Fitting an antibody to a DUF4224 domain protein

The surface this antibody Fv covers has two parts: a leucine-rich patch on the target's helices, and a loop that runs from a glycine and a proline into a charged stretch. The target is a DUF4224 domain-containing protein from Betaproteobacteria.

Target sequence: MFLTAEEVRQLTNRVQRRAQAVVLNSLGVEHKIRPDGSIIVLRAHVEHLLGAGTPAYRQEREYEIDRSIM

Starting design: VH: EVQLVESGGGLVKPGGSLRLSCAASGFSFIFDFMHWVRQAPGKGLEWVSSILVISGTTYYADSVKGRFTISRDNSGNSLFLQMNSLRVEDTAVYYCARSQFVVVPGGFYFILDNWGQGTLVTVSS VL: QSVLTQTPSASGTPGQRVTISCSGSRSNIGRYDVYWFQQFPGAAPQLLIYRNNERPSGVPARFSGSKSDTSASLAISGLRSEDEAHYYCAAYDSSVGGYVFGGGTKVTVL

Predicted structure:
Amino acid sequence: MFLTAEEVRQLTNRVQRRAQAVVLNSLGVEHKIRPDGSIIVLRAHVEHLLGAGTPAYRQEREYEIDRSIM
Amino acid sequence: EVQLVESGGGLVKPGGSLRLSCAASGFSFIFDFMHWVRQAPGKGLEWVSSILVISGTTYYADSVKGRFTISRDNSGNSLFLQMNSLRVEDTAVYYCARSQFVVVPGGFYFILDNWGQGTLVTVSS
Amino acid sequence: QSVLTQTPSASGTPGQRVTISCSGSRSNIGRYDVYWFQQFPGAAPQLLIYRNNERPSGVPARFSGSKSDTSASLAISGLRSEDEAHYYCAAYDSSVGGYVFGGGTKVTVL
């Protein structure tokens, strides 16, 4: 149903909840915050996001190149 | 340290069955693609099967479709290969391999980066 | 009968450069990133190069990869006796729906 806290840490490669939320937003993963500060992520949403690709899937970064030209 | 350990190999007659296991040591592959890749004695590497662990979506080489079944446990700690209707040409060392999920700014990708030690399957009459 | 074609062997003396080629098609190398794996006798394959030319931590800079069109190349500069091994190229293939491998190249250090 939901990812466990350990699974959220593994998915985001972050320990701090604020940093986890940043990564979840960047991935396009819908999430909510409980009153105690814990993060709620639907397992089905992650299954769908990762399942859209193949083992060769590669999502391109959008704009890191332009910083080097300033 | 990331370690994958295969087990369940052995000697079996043609038409027989065997079940291979692969255990992750100290990590979970819940967000990864996992693979079985085999190598016949003195030969090259041949992809057999893959699974996206979190969804359970499976993929098979034509040579094994209908005979082999890849599966995993719910926690992403163990991978399995059920091999039925075995043939002499299935004789090989079977490797468990991981395509690690890697998160980057704005995206993700998978890297085929880790292999177990392999387990030998011998199909002989 | 491997999907990707490698020459079966290559050799050099210590300090020389050895180049291994890997030939594929539009359904694999022409579309997807190339891997190189090093395999010593009796051991599992080990990742040497990923994403065409990237080295994982611990792989010396004398190993380099490149890709052009549907072919890939691995170069070993400054050849050492410990480089004697089999080398396999690999890529995902959309027609197969899975990974494909070269037949392997045995590198011999003379």

Residues are numbered sequentially along each chain, not by an antibody scheme. At the start, the heavy chain covers the helical patch around target L11, L27 and L50, and both chains meet the loop around target P55 and R58. Every structure and binding effect here is a computed estimate, plausible but never measured. Each trial alters the working design, the best one so far.

1. Heavy-chain F31, in CDR-H1, nestles among target L3, E7, Q10, L11, V46 and L50, while heavy-chain Y59, in CDR-H2, grazes target G53. Would F31Y + Y59P help or hurt the interaction? Prediction: Hurt, badly. The variant cannot be placed reliably on the target, so its contacts are unknown. A hydroxyl may be unwelcome in that mostly oily pocket, or proline may distort CDR-H2.

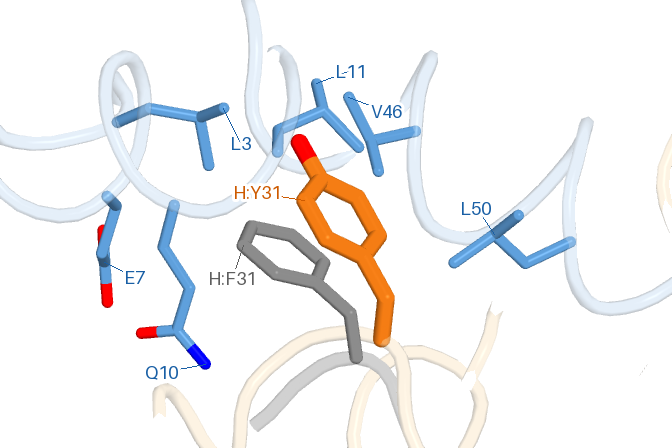
Heavy-chain F31Y is overlaid on the earlier pose, with the old side chain gray, the new one orange, and target residues including L3, L11 and L50 blue. Only one of the repeated predictions is pictured each time, with dashes for its possible hydrogen bonds; some don't hold up in repeat predictions, and the text doesn't count them.

2. The backbone of heavy-chain G106, in CDR-H3, hydrogen-bonds to target S26, and light-chain D33, in CDR-L1, forms a salt bridge with target R58. Does G106S + D33R do anything to binding at all? Prediction: Yes, it weakens it. Both interactions disappear and the antibody shifts, with the new arginine reaching along target Q59 to E62. Reversing the charge beside target R58 is a plausible cause, though losing the flexible glycine may also matter.

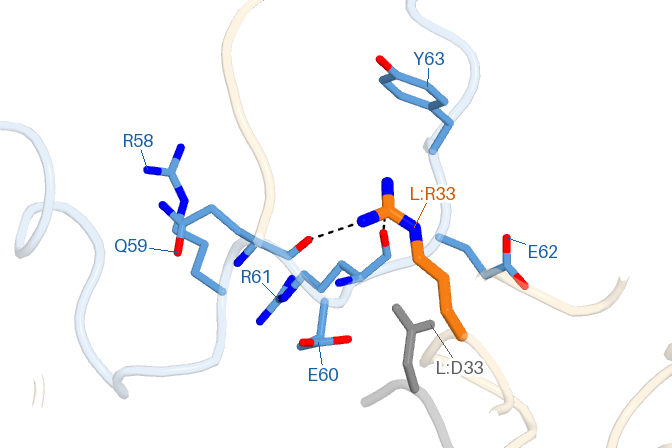
Light-chain D33R is shown with target R58 through Y63.

3. Heavy-chain F33, in CDR-H1, rests on target T54 and P55, and heavy-chain Y59 skims target G53. Assuming the F33Y + Y59S variant were built, would it beat the working design at binding? Prediction: Most likely, yes. Tyrosine keeps the ring contacts and adds a hydrogen bond to the backbone of target G53, while serine makes no lasting contact. That bond may explain the gain, but neither mutation is tested alone. Both carry forward.

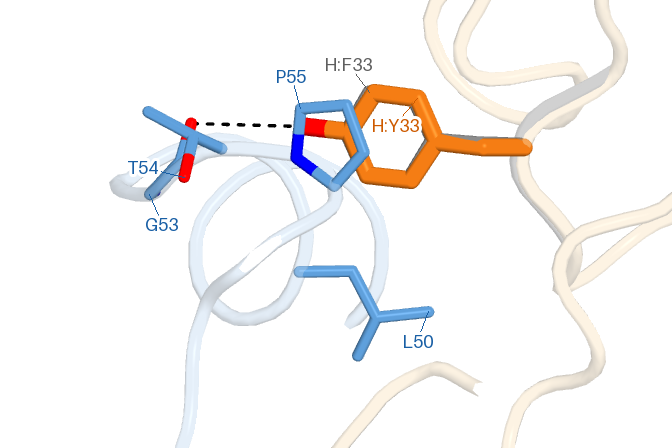
Heavy-chain F33Y appears beside target G53, T54 and P55.

4. Heavy-chain F108, in CDR-H3, lies against target L27, L49 and Y57 and pairs backbones with target Q59. Light-chain D33 still bridges to target R58. Would F108M + D33N help or hurt? Prediction: Hurt, by a wide margin. Methionine holds only target L27, and neutral asparagine gives up the salt bridge. The antibody shifts, taking heavy-chain Y33 and H35 off target P55. Losing either the ring or the charge could be responsible.

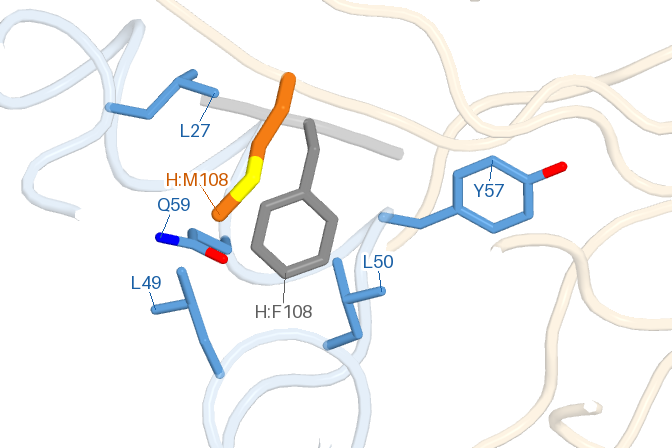
Heavy-chain F108M is drawn with target L27, L49, Y57 and Q59.

5. Heavy-chain F101, in CDR-H3, presses against target L11 and L50. Does F101Y change binding at all? Prediction: Yes, it strengthens it. The ring stays on both leucines, and the tyrosine hydrogen-bonds to the backbone of target L11. Nearby, heavy-chain V103 picks up target T12, and heavy-chain F108 trades target L27 for L50. The hydroxyl seems to find a polar partner at the edge of a hydrophobic site. F101Y joins the working design.

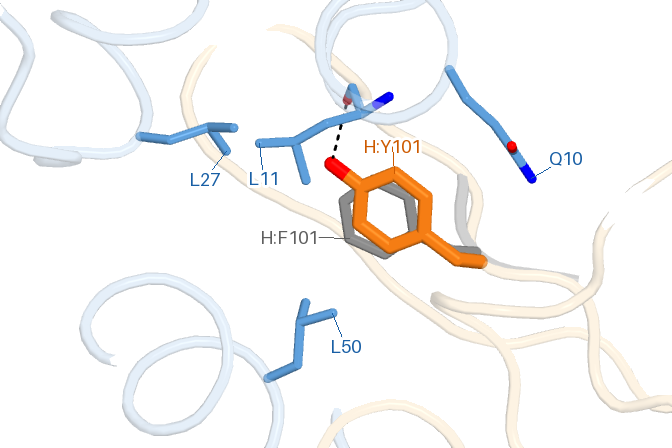
Heavy-chain F101Y is shown with target Q10, L11, L27 and L50.

6. Heavy-chain V103, in CDR-H3, touches target T12 and L27. Light-chain R51, in CDR-L2, sits against the like-charged target R58 but forms a salt bridge with target E60. If built, would V103T + R51I outdo the working design? Prediction: Probably not; it would fall short. Both new residues make only glancing contact, and the hydrogen bonds to target G53 and Q59 vanish. Any relief from repulsion is apparently outweighed by the lost packing or salt bridge.

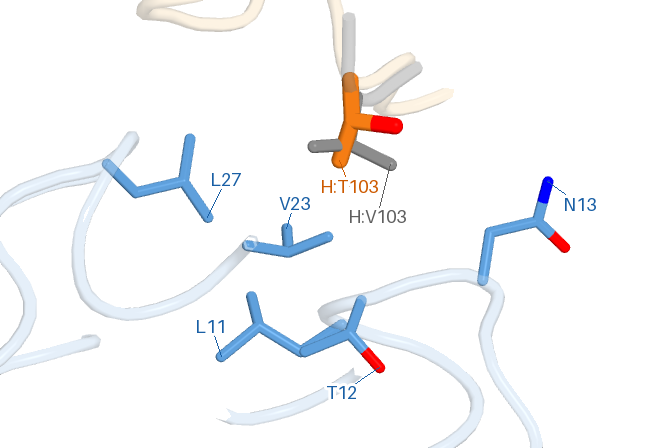
Heavy-chain V103T appears with target L11, T12, N13 and L27.

7. Heavy-chain Y101 covers target L11 and L50 and bonds to the former's backbone. Would Y101M help or hurt the interaction? Prediction: Hurt, severely. Methionine only brushes the leucines and loses that hydrogen bond, and heavy-chain Y33 loses its bond to target G53. Being hydrophobic seems insufficient here: the site appears to favor a broad, rigid ring, preferably with a hydroxyl.

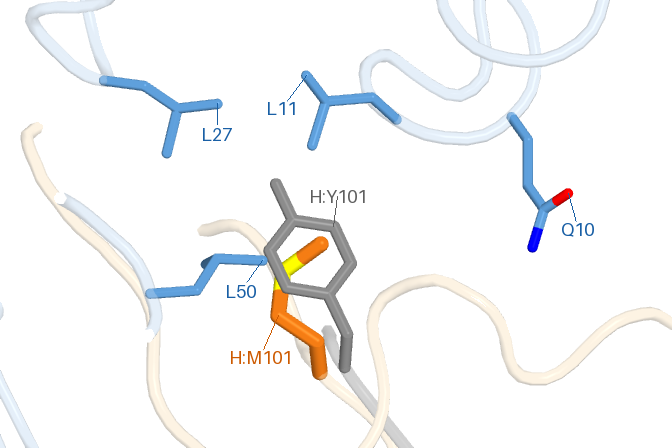
Heavy-chain Y101M is drawn beside target L11 and L50.

8. Heavy-chain P105, in CDR-H3, has no consistent contact with the target. Does P105E do anything to binding? Prediction: Not really, it's neutral. Glutamate leans on target R61, but no salt bridge appears, and a probably exposed contact like this may be worth little. The working design keeps proline.

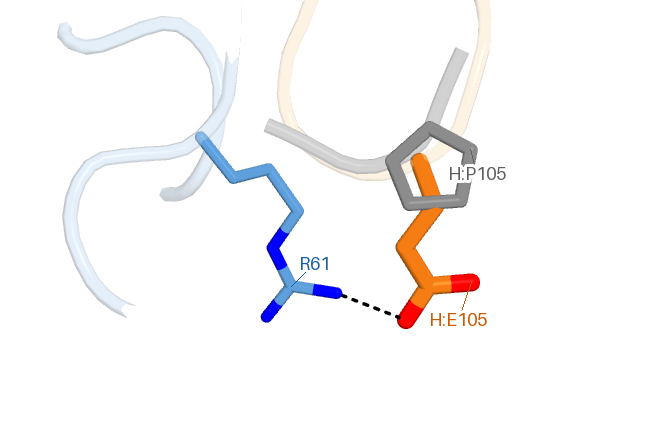
Heavy-chain P105E is shown with target R61.

9. Heavy-chain G107, in CDR-H3, lightly touches target L27 and Q59. Would a G107F variant bind better than the working design? Prediction: Probably not; it would be weaker. The ring merely grazes target L27, the hydrogen bonds to target G53 and Q59 are lost, and heavy-chain H35 leaves target P55. Glycine's small size or flexibility may be what lets its neighbor, heavy-chain F108, align with the target backbone.

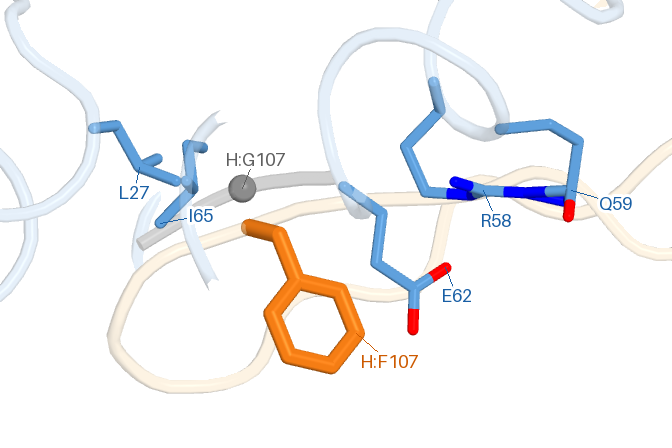
Heavy-chain G107F appears with target L27, R58 and Q59.

10. Heavy-chain F108 meets target L49, L50 and Y57 and pairs backbones with target Q59. Light-chain Y92, in CDR-L3, covers target T54, P55 and A56. Would F108L + Y92F help or hurt? Prediction: Hurt. All those contacts survive, and leucine even adds target L27, so the contacts do not explain the decline.

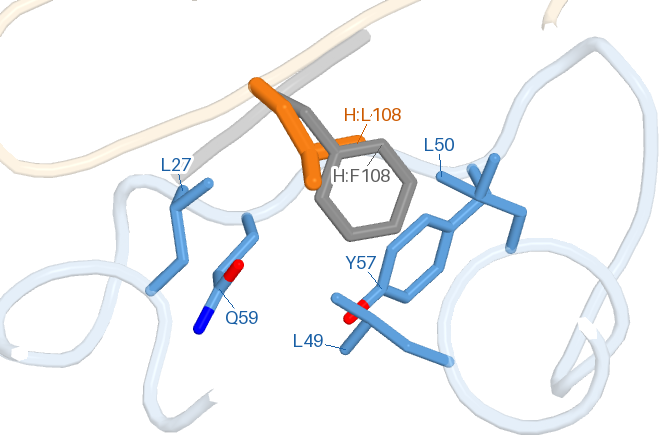
Heavy-chain F108L is drawn among target L27, L49, L50, Y57 and Q59.

11. Heavy-chain S55, in CDR-H2, just reaches target E47, and light-chain Y92 lies over target T54 to A56. Does S55P + Y92F affect binding at all? Prediction: Yes, it weakens it greatly. Proline settles against target E47, but phenylalanine retains only target A56. Heavy-chain S28, F31 and H35 lose their links to target Q10, L3 and P55, respectively. Proline may reshape CDR-H2, although Y92F, shared with the previous trial, is also suspect.

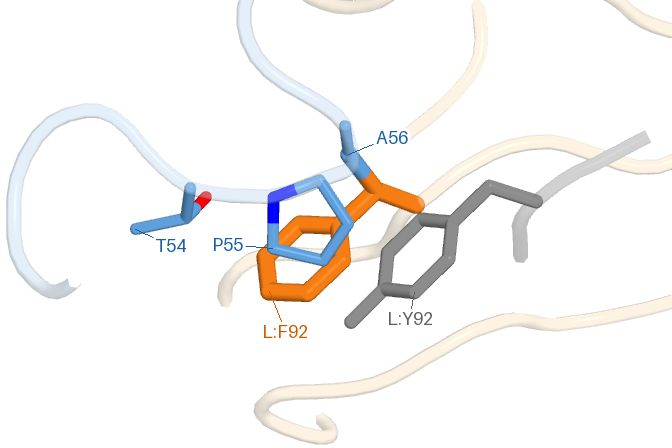
Light-chain Y92F is shown with target T54, P55 and A56.

12. Heavy-chain S55 grazes target E47, while heavy-chain D113, in CDR-H3, has no regular partner on the target. Assuming S55K + D113K were built, would it beat the working design? Prediction: Most likely, yes. Heavy-chain K55 lies against target E47, and heavy-chain K113 still lacks a partner. A longer, positive side chain plausibly suits the acidic neighbor, though no salt bridge appears and D113K could help indirectly. Both mutations are kept.

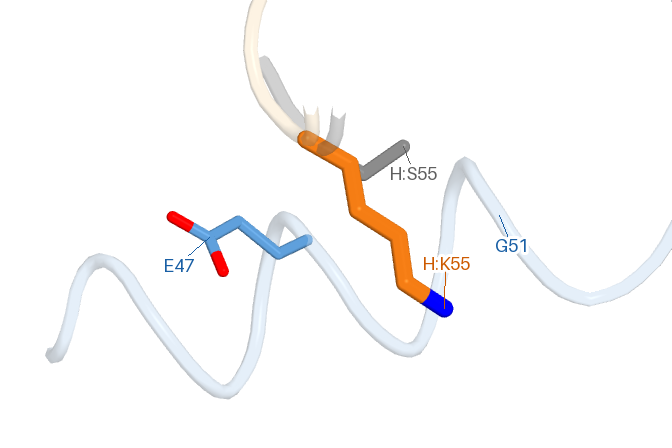
Heavy-chain S55K appears beside target E47 and G51.

13. Heavy-chain F108 contacts target L49, L50, Y57 and Q59, while light-chain Y50, in the framework, makes no stable target contact. Would F108Q + Y50W help or hurt? Prediction: Hurt, and by a lot. Glutamine touches target L27 and hydrogen-bonds to Q59 but abandons the other partners, and heavy-chain Y101 loses its bond to target L11. A polar side chain probably suits this oily site poorly. The tryptophan gains no contact, but its bulk could also contribute.

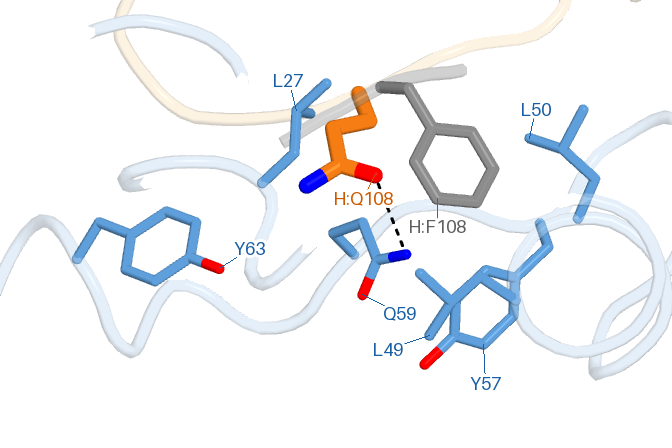
Heavy-chain F108Q is drawn with target L27, L49, L50, Y57 and Q59.

14. Heavy-chain K55 rests against target E47. Does K55R make any difference to binding? Prediction: Not really, the two are about even. Arginine keeps that contact and adds a hydrogen bond to the backbone of target G51, without evident benefit. Either long, positive side chain seems to serve, and lysine stays.

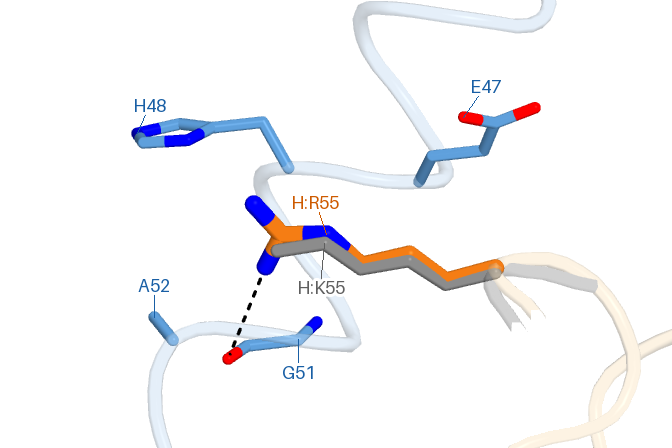
Heavy-chain K55R is shown with target E47, H48, G51 and A52.

15. Heavy-chain Y33 bonds to target G53 and covers target T54 and P55, while heavy-chain G107 skims target L27, Q59 and E60. If Y33V + G107L were made, would it bind better than the working design? Prediction: Probably not; it would fall short. Valine loses the tyrosine's contacts, leucine makes only faint ones, and heavy-chain F108 slips off target Y57. Valine is likely too short, and replacing the glycine may again disturb CDR-H3.

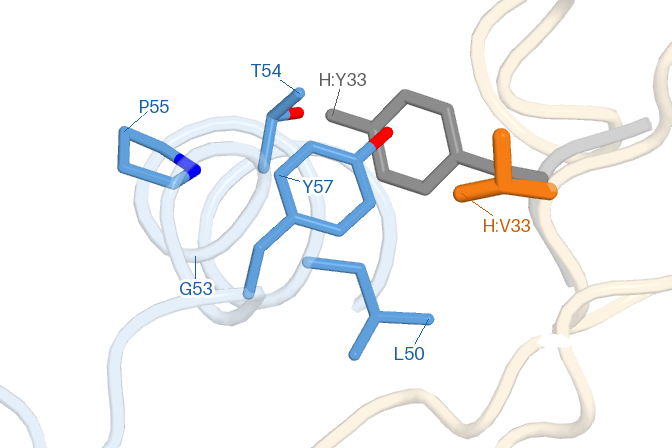
Heavy-chain Y33V appears with target G53, T54, P55 and Y57.

The best design overall carries heavy-chain F33Y + S55K + Y59S + F101Y + D113K and an unchanged light chain. It is predicted to bind far better than the starting design, and its interface is modelled with confidence.

Final design: VH: EVQLVESGGGLVKPGGSLRLSCAASGFSFIFDYMHWVRQAPGKGLEWVSSILVIKGTTSYADSVKGRFTISRDNSGNSLFLQMNSLRVEDTAVYYCARSQYVVVPGGFYFILKNWGQGTLVTVSS VL: QSVLTQTPSASGTPGQRVTISCSGSRSNIGRYDVYWFQQFPGAAPQLLIYRNNERPSGVPARFSGSKSDTSASLAISGLRSEDEAHYYCAAYDSSVGGYVFGGGTKVTVL

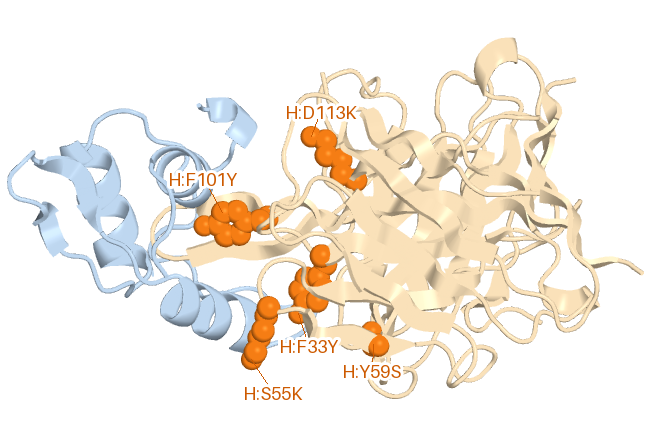
The final complex shows the target in pale blue and the binder in pale orange, with side chains that differ from the start as orange spheres.

What does this target want from a binder? The predictions favor aromatic rings at heavy-chain 31, 101 and 108, over the hydrophobic patch around target L11 and L50. They favor tyrosine where its hydroxyl can reach target backbone: most clearly at heavy-chain 101, and probably at heavy-chain 33. They also lean toward valine at heavy-chain 103, lysine or arginine at heavy-chain 55 beside target E47, aspartate at light-chain 33 facing target R58, and tyrosine at light-chain 92 over target P55. Apart from heavy-chain 101, these preferences rest largely on paired mutations.

The predictions argue against methionine at heavy-chain 101 and bulk in place of heavy-chain G107. Less certainly, they discourage proline in CDR-H2, a hydroxyl on heavy-chain F31, and removing the ring at heavy-chain 108. The designs they favor add contacts while keeping the aromatic core and the backbone pairing with target Q59 in place.